The target is the cell division protein BolA from a Porticoccaceae bacterium.

Target sequence: MNQNEINDLLNSNFKNSVIKVTLKDSYCNIFIASDQFKGLSKLKCQQLVYSYISEQIASGSIHAVDLKLMTLQEYRNEDSPK

Starting nanobody, numbered sequentially rather than by an antibody scheme: QVQLQESGGGLVQAGGSLRLSCAASGTIISDFGSGWYRQAPGKEREFVATIIFGDIAYYADSVKGRFTISRDNAKNTVYLQMNSLKPEDTAVYYCAVIKLSGSGSYIWDRYWGQGTQVTVSS

Structure prediction before any mutation:
Amino acid sequence: MNQNEINDLLNSNFKNSVIKVTLKDSYCNIFIASDQFKGLSKLKCQQLVYSYISEQIASGSIHAVDLKLMTLQEYRNEDSPK
Amino acid sequence: QVQLQESGGGLVQAGGSLRLSCAASGTIISDFGSGWYRQAPGKEREFVATIIFGDIAYYADSVKGRFTISRDNAKNTVYLQMNSLKPEDTAVYYCAVIKLSGSGSYIWDRYWGQGTQVTVSS
Repeated sequence: MNQNEINDLLNSNFKNSVIKVTLKDSYCNIFIASDQFKGLSKLKCQQLVYSYISEQIASGSIHAVDLKLMTLQEYRNEDSPK
Repeated sequence: QVQLQESGGGLVQAGGSLRLSCAASGTIISDFGSGWYRQAPGKEREFVATIIFGDIAYYADSVKGRFTISRDNAKNTVYLQMNSLKPEDTAVYYCAVIKLSGSGSYIWDRYWGQGTQVTVSS
């Protein structure tokens, strides 16, 4: 199990999205900004991501995942002065 | 806090069946994934089966067709039905669940039970 495998799975399922994956010492960081999250609850967003990588999480040696999800509009708004 | 309580292990003859149970508290197992892992003496812990939301299940090749994972969401409990048991299935079986934690960011942490011994004799 490696970072590229997770990255490839997410990129093939999240078109037109910003995706960053880092895997270090069995700790995985995943960032996704995507319009596929539009209208979904926080739980539904996490379930969507999990559905794409659940087999890798279950069968691999990953101990924890830190996940940050947002819409593309929210991603653009992070640079607001507020 | 997450607590997992496994039961149903024991000694069984080859060809027999066992049903493992794992009752969870401190998390809702239907939201993500829960599953079973096993560790035989002198070996690393290995994946057996997982079930995620929507009752989608994945199995290790070594148990496909013999083991069935299921859950009862009202009891917050995951099960492993083990049929056609072989001596090679002898191991400590661990329940595992993924809990959402954190604020702002989401953290998926895997939590483990204490294990239940399954021994399959020839």

Every structure and binding effect described here is computed, and none has been measured.

The first design is I28->K/F53->G, a predicted setback relative to the starting nanobody, which remains the template. In CDR1, I28 has no lasting contact with the target, whereas F53 in CDR2 rests against target Q47, Y50 and S51. The variant cannot be placed reliably. Loss of the aromatic ring is a plausible cause, although the two edits are not tested separately.

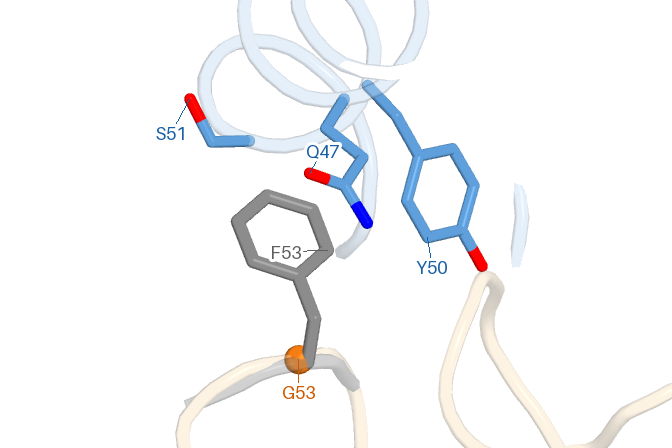
F53->G near target Q47, Y50 and S51, with the variant overlaid on the earlier pose (old side chain gray, new orange, target blue). In every panel, a dashed line is a polar contact in that particular model; the text counts only contacts that most of the models share.

W108->I, in CDR3, is likely to be detrimental to binding. The tryptophan lies against target Q46, V49, Y50, V65 and L67, and its backbone hydrogen-bonds to that of V65. With isoleucine, no dependable pose emerges, suggesting that a small hydrophobic side chain cannot replace the broad indole ring.

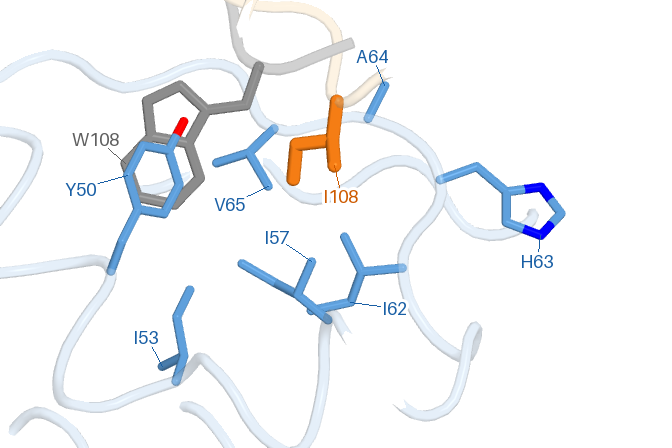
W108->I amid target Y50, I53, I57 and I62 to V65.

D31->K is a predicted loss for binding. This CDR1 aspartate touches target L43 and forms a backbone hydrogen bond to Q47, while the lysine variant has an uncertain pose. The charge reversal may be unwelcome near the target's K42 and K44, but the contacts do not establish this.

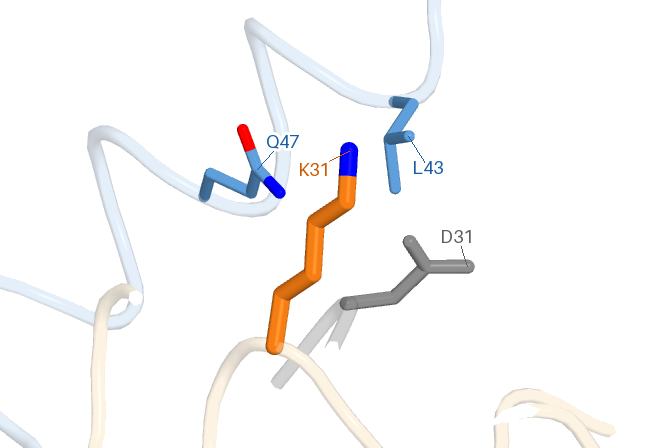
D31->K beside target L43 and Q47, with the variant overlaid on the earlier pose.

In silico, I98->V should lower affinity. I98, in CDR3, packs against target Y50, and shortening it by one carbon leaves the complex without a well-defined pose. Valine may be too short to support this contact.

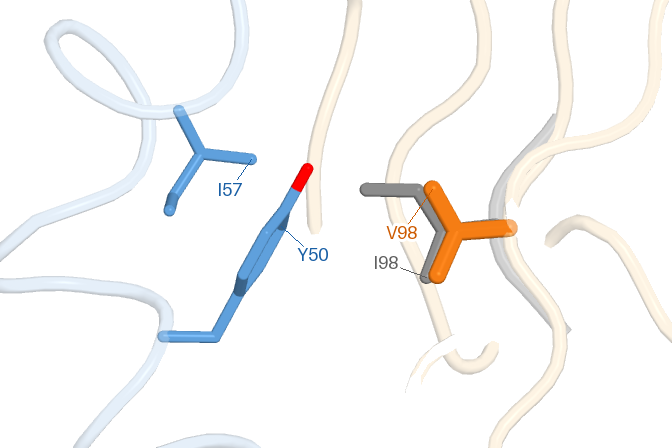
I98->V near target Y50 and I57.

The prediction for I107->R is a large improvement, and this design becomes the template. The CDR3 isoleucine only grazes target V65 and D66, whereas arginine forms a salt bridge with D66 and a hydrogen bond to Y27. Elsewhere, binder R110 gains a backbone hydrogen bond with target H63, and binder F32 loses contact with L43. The benefit probably comes from giving an acidic residue on the target strand a complementary charge.

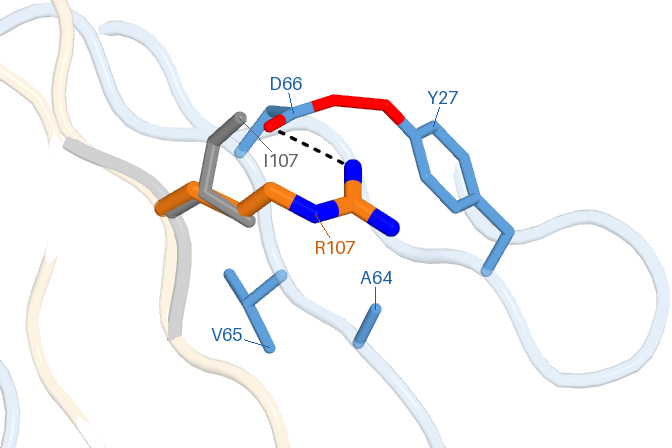
I107->R with target Y27, A64, V65 and D66.

Y58->H/Y106->H is likely to be strongly detrimental relative to the new template. In CDR2, Y58 leans on target E55. In CDR3, Y106 covers target K42, Q46, L67 and L69 and pairs with the backbone of L67. The variant has no reliable pose. Smaller, more polar rings may cover these surfaces poorly, though neither edit can be blamed individually.

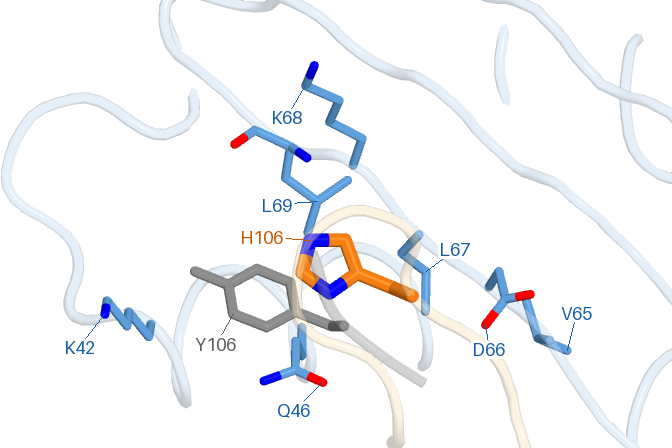
Y106->H near target K42, Q46 and V65 to L69, with the variant overlaid on the earlier pose.

S103->D is a large predicted loss for binding. The CDR3 serine just brushes target K42, and aspartate makes no persistent contact, despite the apparent opportunity for a salt bridge. So small a change in contacts does not explain the result.

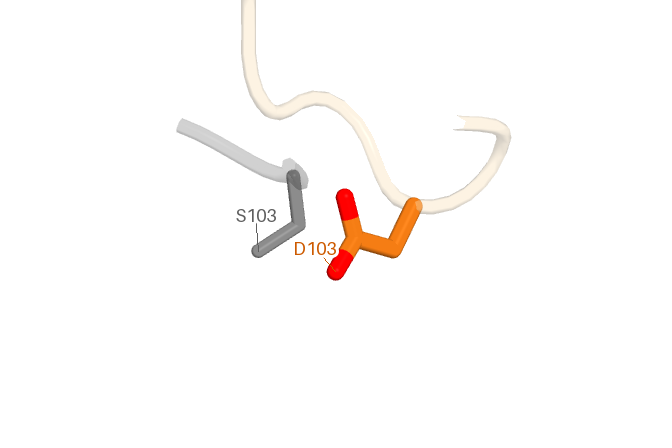
S103->D, with the previous binder overlaid on the new pose and no target residue near enough to draw.

In silico, Y106->M should leave affinity about the same, and the template is retained. Methionine gives up target K42 but keeps the packing against Q46, L67 and L69 and the backbone bond to L67. A long hydrophobic side chain therefore seems sufficient here, even without a ring.

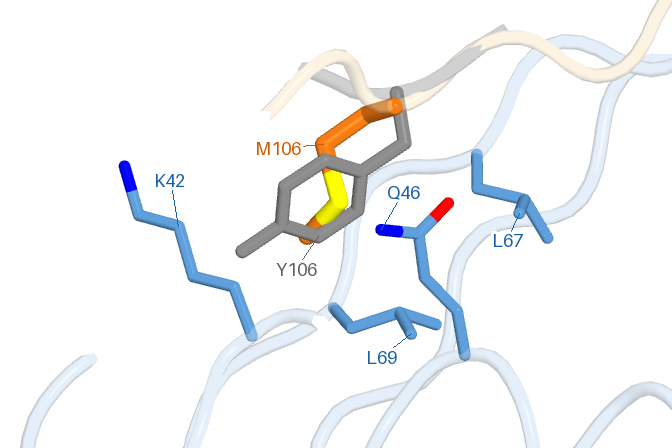
Y106->M with target K42, Q46, L67 and L69.

For I98->M, the computed result is an improvement, and the edit joins the template. Both residues pack against target Y50, so no new partner accounts for the gain. Together with the valine result, this suggests that reach matters, with the longer, flexible methionine fitting the ring more closely.

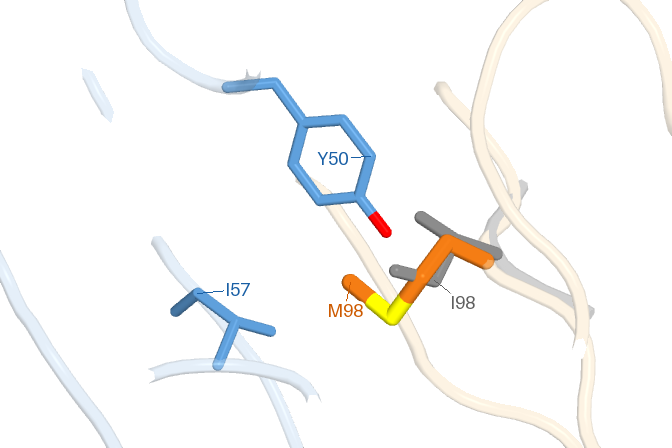
I98->M near target Y50 and I57.

R107->L is expected to be strongly detrimental to binding. Leucine touches target Y27 and D66 but cannot form the salt bridge, and renewed contact between binder F32 and target L43 does not compensate. With both isoleucine and leucine faring much worse than arginine, the position appears to need charge pairing more than hydrophobic packing.

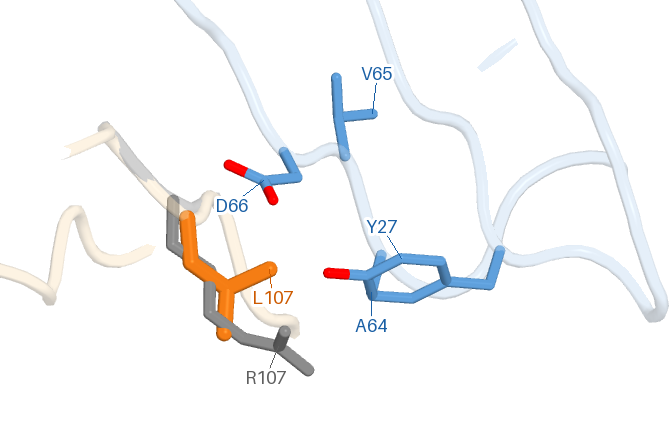
R107->L with target Y27, A64, V65 and D66.

W108->H/R110->N is a large computed loss for binding. Histidine only skims target H63, forfeiting the tryptophan's extensive packing and its hydrogen bonds to Q46 and V65. Further along CDR3, R110 bonds to the backbones of target I57, I62 and H63, whereas asparagine holds no contact. Two neighboring anchors disappear together, so their shares of the loss are unknown.

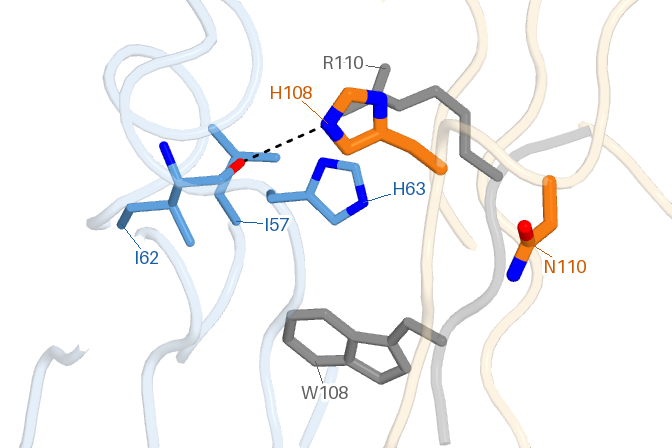
W108->H/R110->N near target I57, I62 and H63, with the previous binder overlaid on the new pose.

In the model, Y106->S should lower affinity. Serine keeps its packing and backbone bond with target L67 and hydrogen-bonds to Q46, but reaches neither K42 nor L69. Binder F32 and R107 add packing against target L43 and D66, respectively. Since methionine is tolerated without K42, the cost probably lies in reduced hydrophobic coverage, including that of L69.

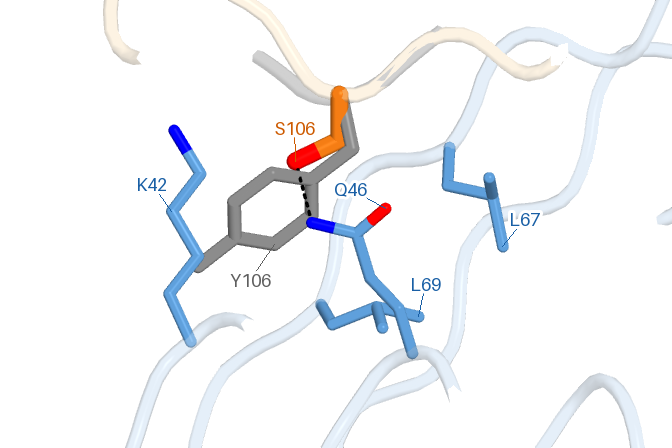
Y106->S with target K42, Q46, L67 and L69.

A57->K/L100->G is predicted to be a large improvement, and both edits enter the template. Binder position 57, in CDR2, has no stable target contact before or after, while glycine removes the CDR3 leucine's contact with target Q46. The surrounding interface adjusts: binder F32 trades target Q47 for L43, Y37 reaches G60, and Y58 hydrogen-bonds to S54, while binder F47 and I52 lose S59 and S54, respectively. Glycine might let the loop settle differently, but the contacts offer no clear explanation, and neither edit is isolated.

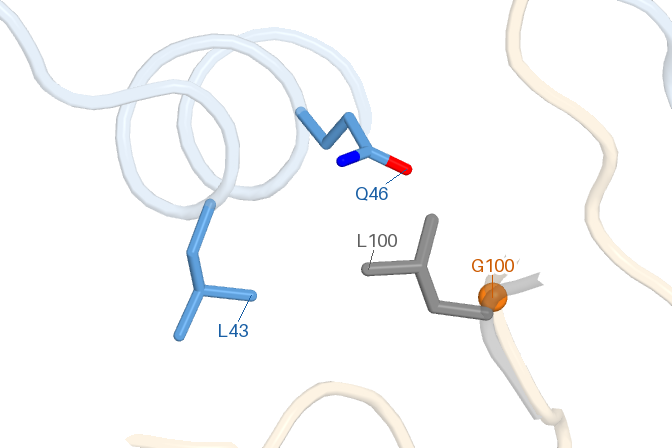
L100->G near target L43 and Q46.

F32->N is likely to be very detrimental to binding. This CDR1 phenylalanine spans target L43, Q46 and Y50, and with asparagine the binder has no convincing placement. A short amide is presumably a poor substitute for a nonpolar ring on this helical face.

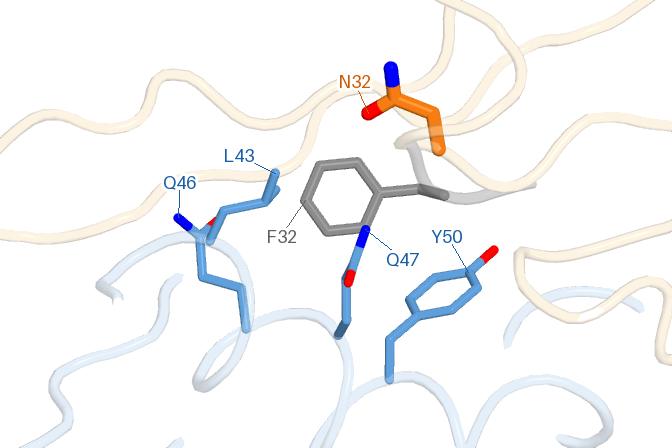
F32->N with target L43, Q46, Q47 and Y50.

F53->Y/Y106->Q is a modelled loss for binding. Y53 gains a hydrogen bond to target K44 and keeps Q47, but leaves Y50 and S51. Q106 retains target Q46 and L67, including the backbone bond, but loses K42 and L69. Binder S103 also loses a hydrogen bond to K42, although F32, I52 and R107 add packing. The missing L69 contact echoes the serine variant, yet either edit could be responsible.

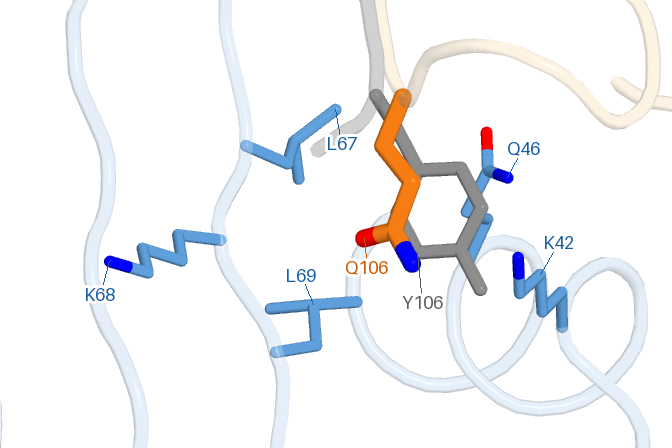
Y106->Q with target K42, Q46, L67, K68 and L69.

In silico, Y58->K/W108->I should lower affinity sharply. K58 forms a salt bridge with target E55, replacing the tyrosine's packing on S54 and E55 and its hydrogen bond to S54. I108 keeps only target Y50 and the backbone bond to V65. Binder I52, M98 and R107 gain contacts, while Y37 and S103 lose theirs with target G60 and K42. Because W108->I is also unfavorable alone, it probably contributes, and the value of the new salt bridge remains unknown.

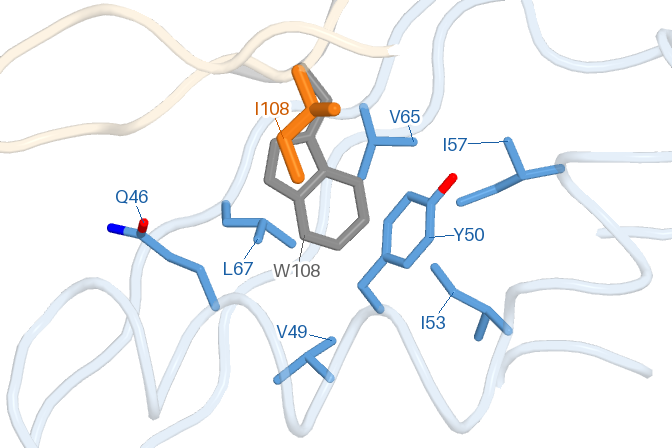
W108->I with target Q46, V49, Y50, I53, I57, V65 and L67.

The best design carries A57->K/I98->M/L100->G/I107->R. It has a confidently modelled interface and is predicted to bind far better than the starting nanobody.

Final sequence: QVQLQESGGGLVQAGGSLRLSCAASGTIISDFGSGWYRQAPGKEREFVATIIFGDIKYYADSVKGRFTISRDNAKNTVYLQMNSLKPEDTAVYYCAVMKGSGSGSYRWDRYWGQGTQVTVSS

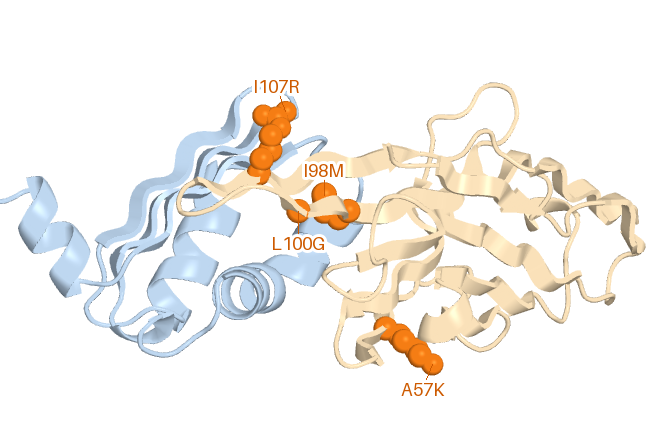
The final complex, with the target pale blue, the binder pale orange and the altered side chains as orange spheres.

The predictions favor a binder that covers the target's helical face around Y50 and pairs its CDR3 backbone with the strand at V65 and L67. Binder position 108 suits tryptophan, which spans both surfaces. Position 107 favors arginine opposite target D66, and position 106 a long hydrophobic or aromatic residue that reaches L67 and L69. Around target Y50, the preferred binder residues are phenylalanine at 32 and methionine at 98. Binder F53, Y58 and R110 appear worth keeping, and K57 and G100 worth adopting as a pair, although all five are assessed only in combined edits.

The predictions argue against shrinking the binder's hydrophobic contacts at 32, 98 and 108, or placing serine at 106, an aliphatic residue at 107, lysine at 31 or aspartate at 103. A new hydrogen bond or salt bridge does not rescue any design here that also gives up packing on target L69 or the broad coverage of binder W108.